Mutating a nanobody against a VOC family protein

Target, a VOC family protein from Gammaproteobacteria: MKAGIHYAFHHFGIPLQDGTPEGSFSEKAGMYTADNPGKFRVQWHRFTHDSPLHPLLKTVPHVAFKVNSLSAAIEGEEIILGPYEPIDGYRVAVINDAGVPIELIENDIVR

Starting nanobody, numbered sequentially rather than by an antibody scheme: QVQLVESGGGLVQPGRSLRLSCAASGYTISFQAMAWYRQAPGKQRELVASINFDGSTNYADSVKGRFTISRDNGKNTVYLQMNSLKPEDTAVYYCNVYISEYWGQGTQVTVSS

Structure prediction before any mutation:
Amino acid sequence: MKAGIHYAFHHFGIPLQDGTPEGSFSEKAGMYTADNPGKFRVQWHRFTHDSPLHPLLKTVPHVAFKVNSLSAAIEGEEIILGPYEPIDGYRVAVINDAGVPIELIENDIVR
Amino acid sequence: QVQLVESGGGLVQPGRSLRLSCAASGYTISFQAMAWYRQAPGKQRELVASINFDGSTNYADSVKGRFTISRDNGKNTVYLQMNSLKPEDTAVYYCNVYISEYWGQGTQVTVSS
């Protein structure tokens, strides 16, 4: 972990190859996201055939962390998605950490 | 520090060709999909072409068969070959790391008789 950066567990993301797409659809990413309705933070992702996402995101489970500074957290890292804001005030990037996709989330929530 | 610098725009006659280049620094373009967007005055920015990690490509219907996106990972550069240019292709063309906040400053393409 980098000095001065805080990492808090946010969710685990599971790519699925088969089955019926469910949940929210991102047309840009060619990706469906379904949330676990229970107490454990797990997301399920399915992808269109033409999804432009990096193969790691489509084949390897990812771990997501909330960070206090996304810019600092991604410095020097191999970025494979983003940084971008899928929802206003919710800035994310995904990095490749030795073959594991790590999602980094910066929430600029004013409340 | 990520920079994307477009070049190759200009004024050309209809039916002619241009080749746009986008040189990246501070970012390795082979890690994400790359895209070209364009914006004509008073219009929304629109996706023109994209090239995925595996080299597969997508094009807007309005440019299919005329434009070709490609990249040279050794030069960290992405290209847009624009053939059979039409007046409606007139726009500022932007290079973008697809699904990111990284944008070039744009290069003007004007197609006029």
């Amino acid at each position: 972990m980098k000095a001065g950066i805080h990492y808090a567990f946010h969710h685990f993301g599971i790519p699925l190859q088969d089955g019926t797409p469910e949940g929210s659809f991102s047309e840009k990413a060619g990706m469906y996201t379904a949330d676990n309705p229970g107490k454990f933070r797990v997301q399920w992702h399915r992808f269109t055939h033409d999804s432009p996402l990096h193969p790691l995101l489509k084949t390897v489970p990812h771990v997501a962390f909330k960070v206090n500074s996304l810019s600092a957290a991604i410095e020097g890292e191999e970025i494979i998605l983003g940084p971008y804001e899928p929802i206003d005030g919710y800035r994310v990037a995904v990095i490749n950490d030795a073959g594991v996709p790590i999602e980094l989330i910066e929430n600029d929530i004013v409340r | 520090q990520v920079q994307l610098v477009e070049s190759g725009g200009g004024l050309v006659q209809p039916g002619r060709s241009l080749r746009l280049s986008c040189a990246a620094s501070g970012y390795t373009i082979s890690f994400q999909a790359m895209a070209w967007y364009r914006q004509a005055p008073g219009k929304q920015r629109e996706l023109v072409a994209s090239i995925n990690f595996d080299g597969s490509t997508n094009y807007a219907d309005s440019v299919k068969g005329r434009f070709t996106i490609s990249r040279d990972n050794g030069k960290n550069t992405v290209y847009l070959q624009m053939n059979s240019l039409k007046p409606e292709d007139t726009a500022v063309y932007y290079c973008n790391v697809y699904i990111s906040e990284y944008w070039g400053q744009g290069t003007q393409v004007t197609v006029s008789s």

All structures and mutation effects here come from comparing computed predictions, and none is measured.

Trial 1. What happens when the nanobody takes A to G at position 33 and E to R at position 101? Result: Predicted binding is weaker, with no reliable pose. A33 in CDR1 only grazes target P52, but E101 in CDR3 forms a backbone hydrogen bond with target P83 and a salt bridge with target R91. Arginine would put like charges together, a plausible cause, though neither mutation is tested alone. The starting design remains the template for further mutations.

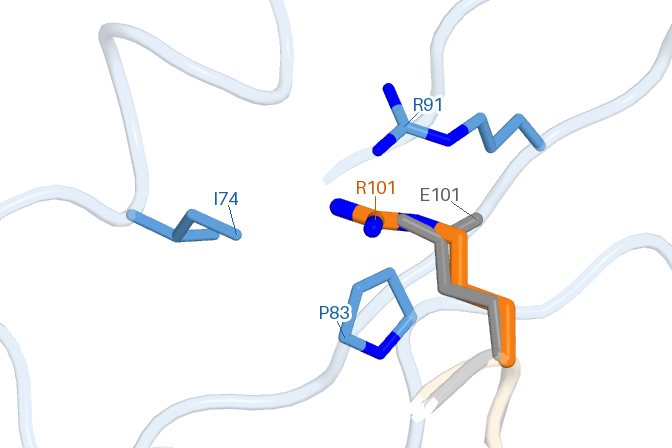
E to R at position 101, overlaid on the template's pose, with the old side chain gray, the new one orange and target I74, P83 and R91 blue. Dashes in these pictures mark polar contacts in a single prediction; the discussion ignores those that don't recur across predictions.

Trial 2. What does S to A at position 100 do? Result: Computed binding goes down, and the template stays. S100 in CDR3 rests against target G82, while the variant cannot be placed with confidence. Alanine removes only a hydroxyl, and the contacts do not explain why that matters.

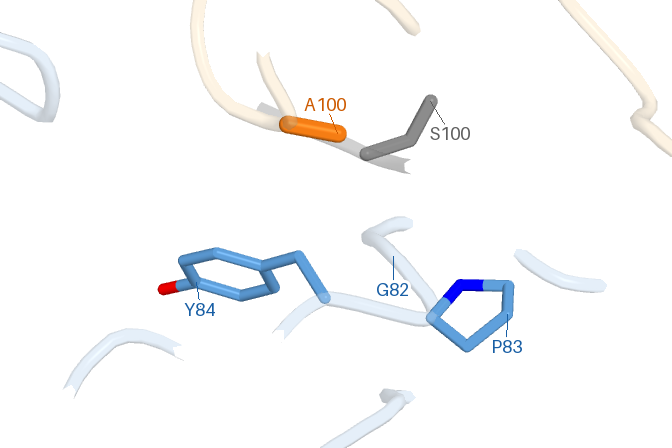
S to A at position 100, beside target G82, P83 and Y84.

Trial 3. How does Q to L at position 32 fare? Result: It brings a predicted loss and is dropped. Q32 in CDR1 lies against target I80 and L81 and hydrogen bonds to the backbone of target G82. Leucine's side chain cannot make that bond, which may matter in this particular template, but the new pose is too uncertain to tell.

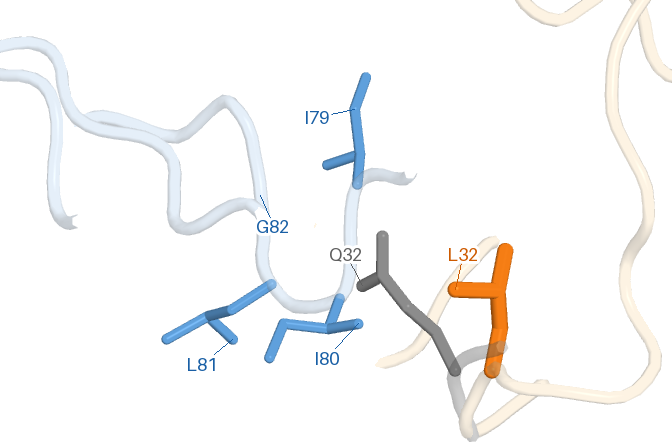
Q to L at position 32, overlaid on the template's pose near target I80, L81 and G82.

Trial 4. What about Y to W at position 27? Result: Predicted binding is weaker, so tyrosine stays. Y27 in CDR1 just brushes target I79, and the bulkier tryptophan yields no dependable pose. So faint a contact offers little explanation.

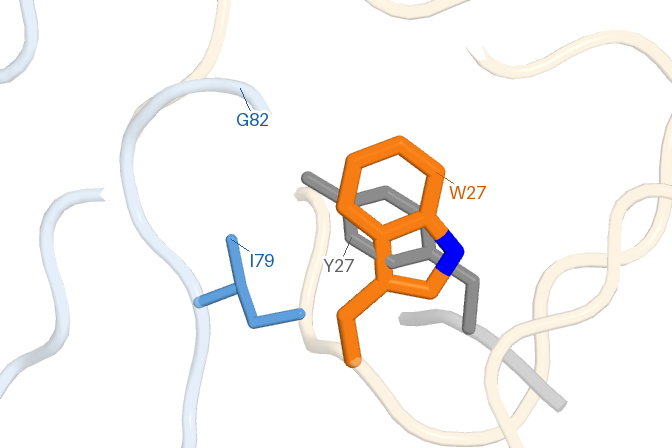
Y to W at position 27, with target I79 and G82.

Trial 5. What follows from Y to I at position 102? Result: Computed binding goes down, and the mutation is discarded. Y102 in CDR3 sits against target P83, whereas the variant's placement is uncertain. Aromatic rings often stack well on proline, and branched isoleucine probably cannot offer the same flat surface.

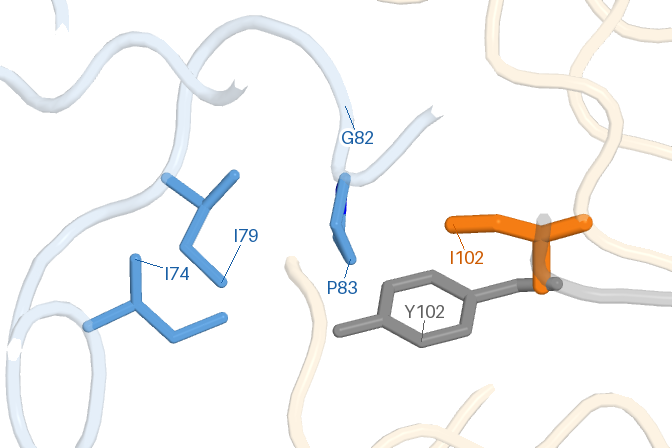
Y to I at position 102, near target I79 and P83.

Trial 6. What do I to V at position 99, S to G at position 100 and E to W at position 101 do together? Result: The trio gives a predicted loss, without a trustworthy pose. In the template, I99 contacts target K28, A29, L81 and Y84 and forms a backbone hydrogen bond with target G82. The mutations shrink that side chain, make the loop more flexible and remove the charge facing target R91. Any of these could be responsible, and none is kept.

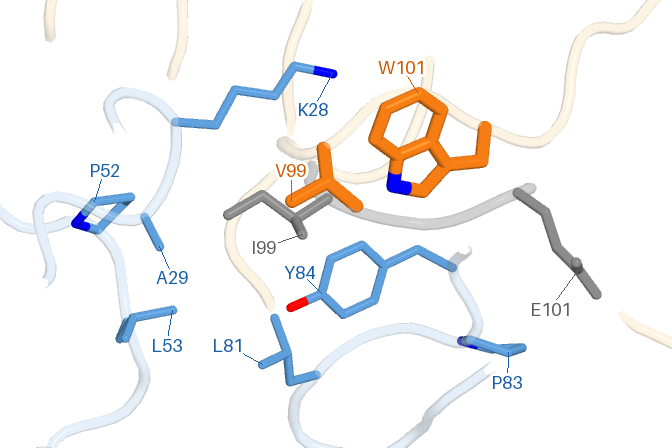
I to V at position 99 and E to W at position 101, overlaid on the template's pose near target L81, P83 and Y84.

Trial 7. What is the effect of Q to Y at position 32? Result: Predicted binding is weaker, leaving the template unchanged. Glutamine's contacts with target I80, L81 and G82 give way to an unresolved pose. A large, rigid ring may fit poorly against this stretch of target loop.

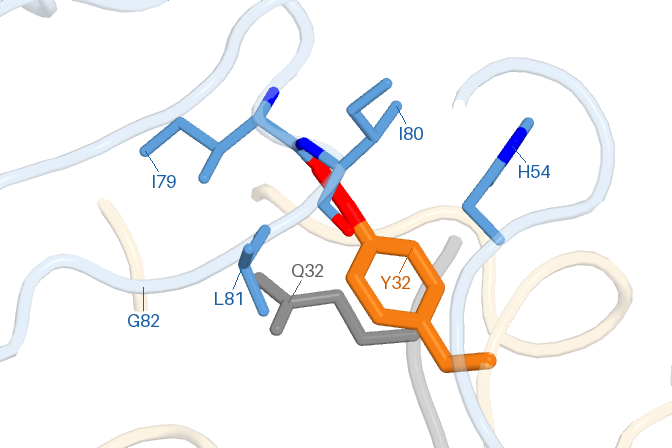
Q to Y at position 32, beside target I80, L81 and G82.

Trial 8. What if Q to Y at position 32 comes with F to L at position 53? Result: Computed binding goes down against the template, and both are dropped. F53 in CDR2 leans on target H54 and P55, and the variant has no convincing pose. Tyrosine at 32 is already unfavorable alone, so leucine's share is unknown.

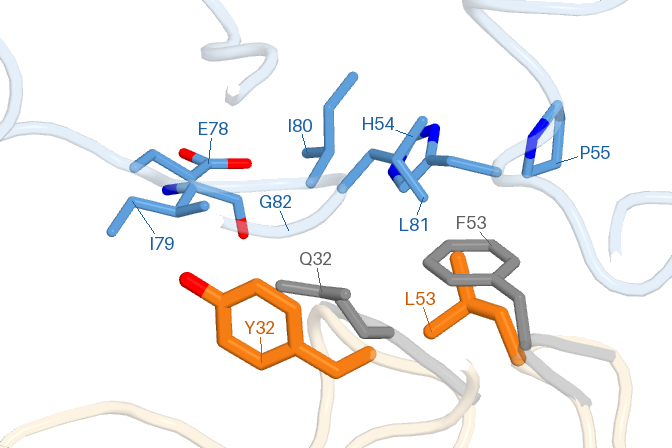
Q to Y at position 32 and F to L at position 53, overlaid on the template's pose near target H54, P55 and I80.

Trial 9. How does I to G at position 99 turn out? Result: The outcome is a predicted loss, so isoleucine stays. Glycine has no side chain to set against target K28, A29, L81 and Y84, and no clear pose emerges. It could still make the backbone hydrogen bond, which suggests that hydrophobic filling matters here.

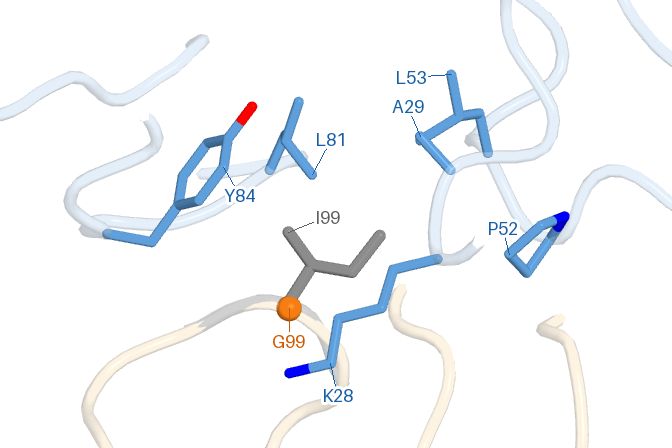
I to G at position 99, overlaid on the template's pose among target K28, A29, L81 and Y84.

Trial 10. What comes of F to L at position 31 with F to Y at position 53? Result: Predicted binding is stronger, and this pair becomes the template. L31 in CDR1 contacts target E78 as phenylalanine did, while Y53 keeps a ring against target H54 and P55 and adds a hydroxyl. The unchanged partners do not explain the improvement, and neither mutation can be credited alone.

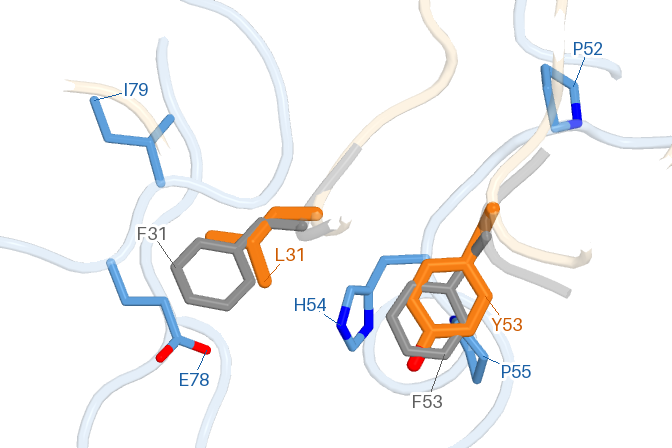
F to L at position 31 and F to Y at position 53, with target H54, P55 and E78.

Trial 11. What does S to D at position 100 do? Result: Computed binding goes down sharply, and serine is retained. The contact with target G82 is replaced by an uncertain pose. Aspartate adds size and charge near the target backbone, but since alanine is also unfavorable, the position may depend on serine's particular mix of smallness and polarity.

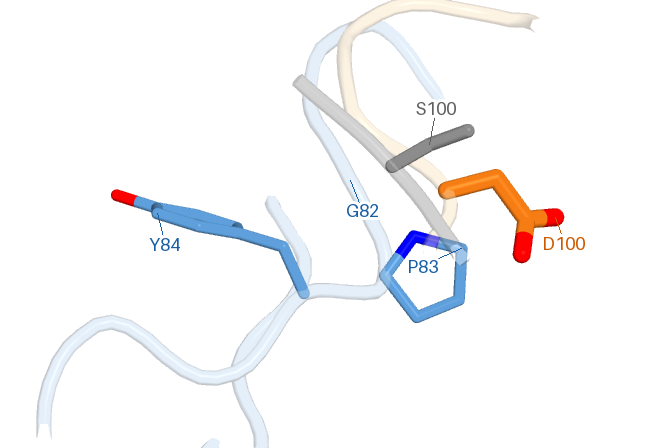
S to D at position 100, overlaid on the template's pose near target G82, P83 and Y84.

Trial 12. How do A to F at position 33 and Y to L at position 53 fare? Result: They bring a large predicted loss and are set aside. A33 lightly touches target P52 and Y53 covers target H54 and P55, but the variant has no reliable placement. Crowding at 33 and losing the ring at 53 are both possible causes.

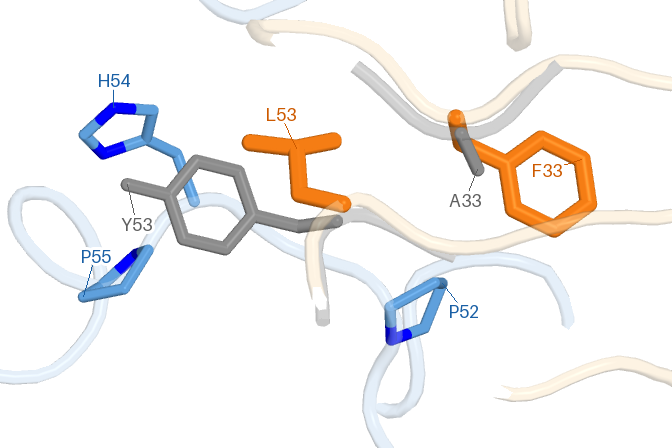
A to F at position 33 and Y to L at position 53, overlaid on the template's pose by target P52, H54 and P55.

Trial 13. What happens with Y to L at position 102? Result: Predicted binding is weaker, and the template holds. Like isoleucine, leucine replaces the ring on target P83 and leaves the pose in doubt. Together they suggest that hydrophobicity alone is not enough here.

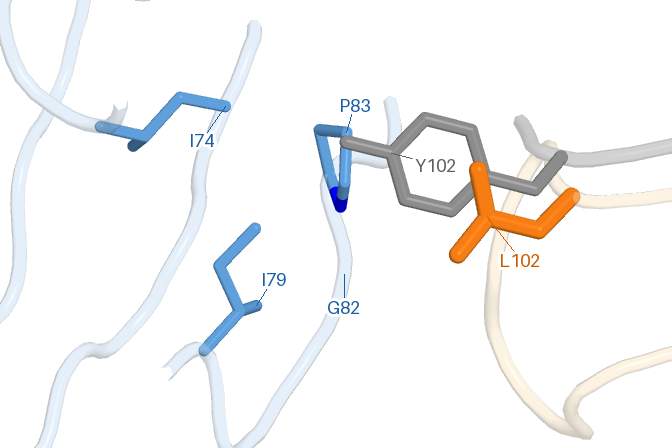
Y to L at position 102, near target I79 and P83.

Trial 14. What about L to I at position 31 with A to V at position 33? Result: Computed binding goes down steeply, so neither is kept. The template's residues meet target E78 and, faintly, P52, while the variant lacks a credible pose. Both new side chains branch next to the backbone and might distort CDR1, though their effects cannot be separated.

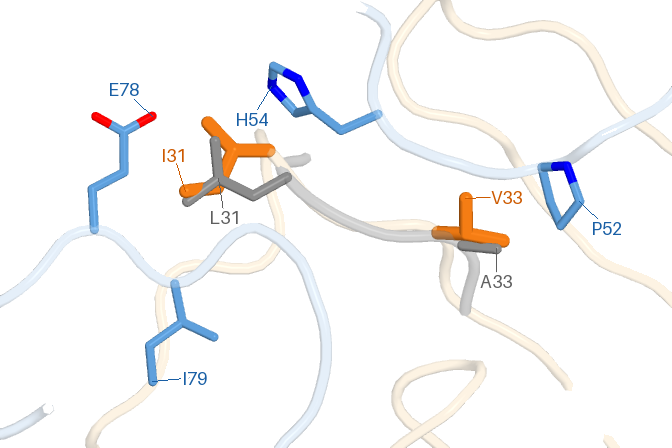
L to I at position 31 and A to V at position 33, with target P52 and E78.

Trial 15. What follows from N to K at position 58? Result: This is a predicted gain, and it joins the template. N58 in CDR2 has no consistent target contact, whereas the long, positive lysine reaches target D50 and forms a salt bridge, the likely source of the improvement. Other contacts shift too. L31 moves from target E78 to H54 and P55, Q32 hydrogen bonds to the backbone of target I80 and leaves L81, and Y53 loses touch with target H54.

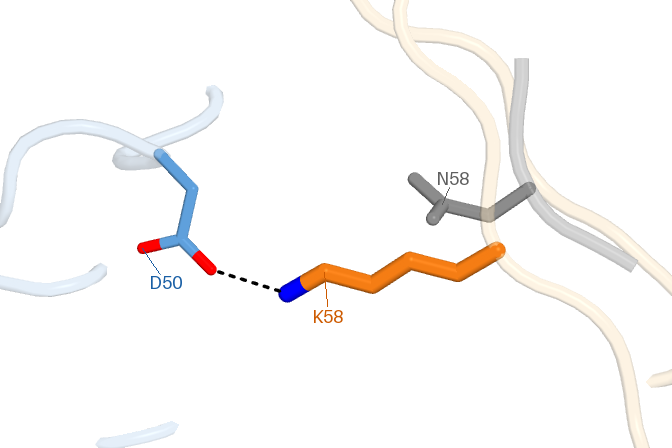
N to K at position 58, with target D50.

Trial 16. What do S to V at position 100 and E to Q at position 101 do together? Result: Predicted binding is much weaker, with no settled pose, and the template is unchanged. Valine puts a branched, nonpolar group beside target G82, and neutral glutamine cannot form the salt bridge with target R91. Either could contribute.

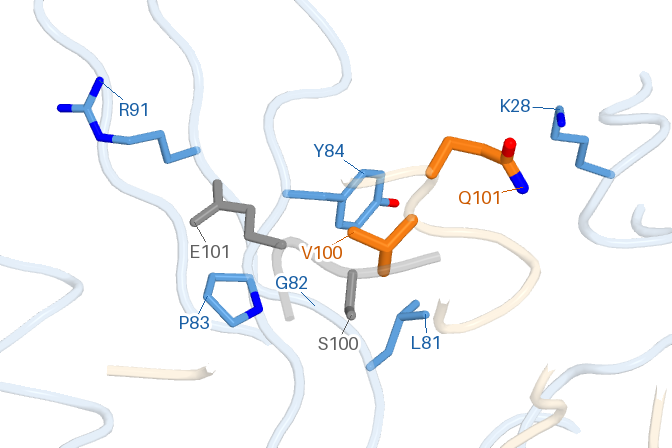
S to V at position 100 and E to Q at position 101, near target G82, P83 and R91.

Trial 17. How does I to L at position 99 turn out? Result: Computed binding goes up, and leucine is carried forward. It meets the same target residues, K28, A29, L81 and Y84, and keeps the backbone hydrogen bond with target G82. The contacts do not explain the difference, though branching farther from the backbone may give a better fit.

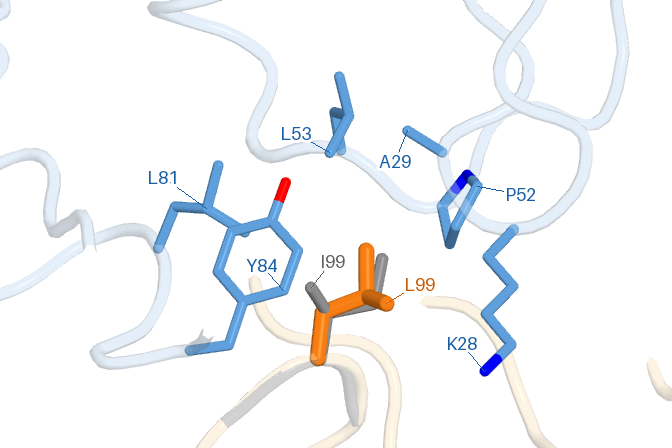
I to L at position 99, among target K28, A29, L81 and Y84.

Trial 18. What is the effect of L to V at position 99? Result: A large predicted loss follows, so leucine stays. Valine keeps the backbone hydrogen bond and still contacts target K28, L81 and Y84, but no longer reaches A29. Being one carbon smaller, it probably leaves the pocket underfilled.

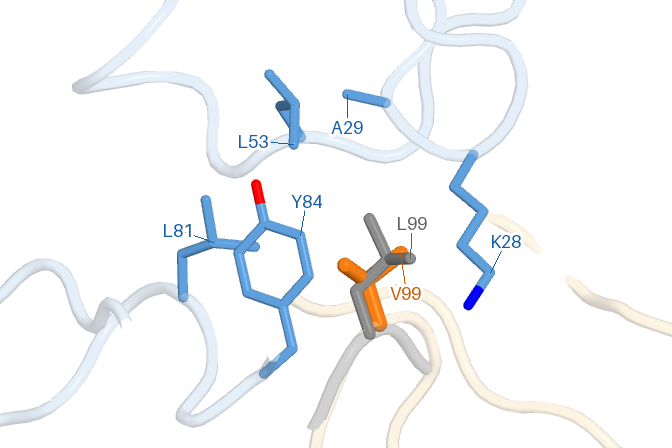
L to V at position 99, among target K28, A29, L81 and Y84.

Trial 19. What comes of Y to M at position 27, T to S at position 28 and Q to L at position 32? Result: Predicted binding is stronger, and all three CDR1 mutations enter the template. M27 grazes target I79 as tyrosine did, and position 28 has no lasting contact before or after. L32 stays against hydrophobic target I80 but gives up glutamine's hydrogen bond to its backbone, and Y53 loses a hydrogen bond to the target's K58. These contacts do not account for the improvement, and no single mutation gets the credit. Leucine at 32 is unfavorable alone in trial 3, so its effect may depend on the surrounding residues.

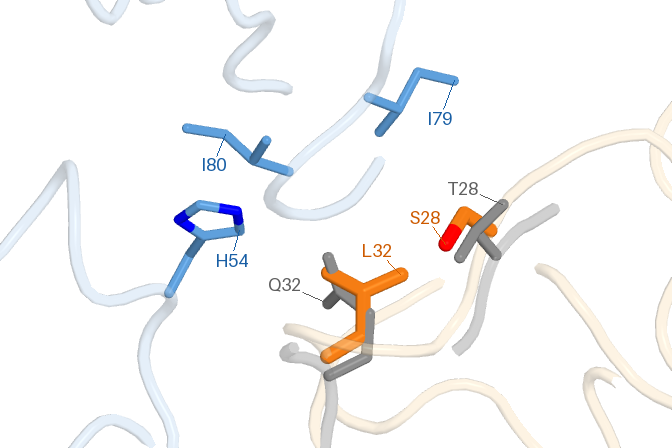
Q to L at position 32 and T to S at position 28, with target H54, I79 and I80.

The design from trial 19 is the best overall, with a confidently modelled interface and far stronger predicted binding than the start: QVQLVESGGGLVQPGRSLRLSCAASGMSISLLAMAWYRQAPGKQRELVASINYDGSTKYADSVKGRFTISRDNGKNTVYLQMNSLKPEDTAVYYCNVYLSEYWGQGTQVTVSS

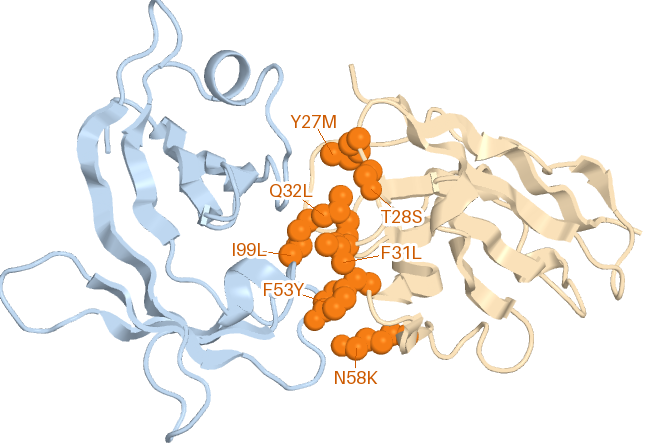
The final complex, with the target pale blue, the nanobody pale orange and side chains that differ from the start as orange spheres.

What does this target want from a binder? The predictions favor a CDR3 that forms backbone hydrogen bonds with target G82 and P83. They favor leucine at 99 to fill the space among target K28, A29, L81 and Y84, serine at 100, and tyrosine at 102 against target I79 and P83. Glutamate at 101 pairs with target R91, though it is never mutated alone. Y98, also in contact with target K28 and P52, is untested.

Elsewhere, the predictions favor lysine at 58 opposite target D50. The best design also sets L31 and Y53 against target P55, L32 against target I80, and a small A33 against target P52, with the untested N52 hydrogen bonding to the backbone of target S51. Support for the choices at 31, 32, 33 and 53 comes only from combined mutations.

The predictions argue against glycine or valine at 99, alanine or aspartate at 100, isoleucine or leucine at 102, tyrosine at 32 and tryptophan at 27. Every combination that changes A33 or removes the negative charge at 101 also brings a predicted loss.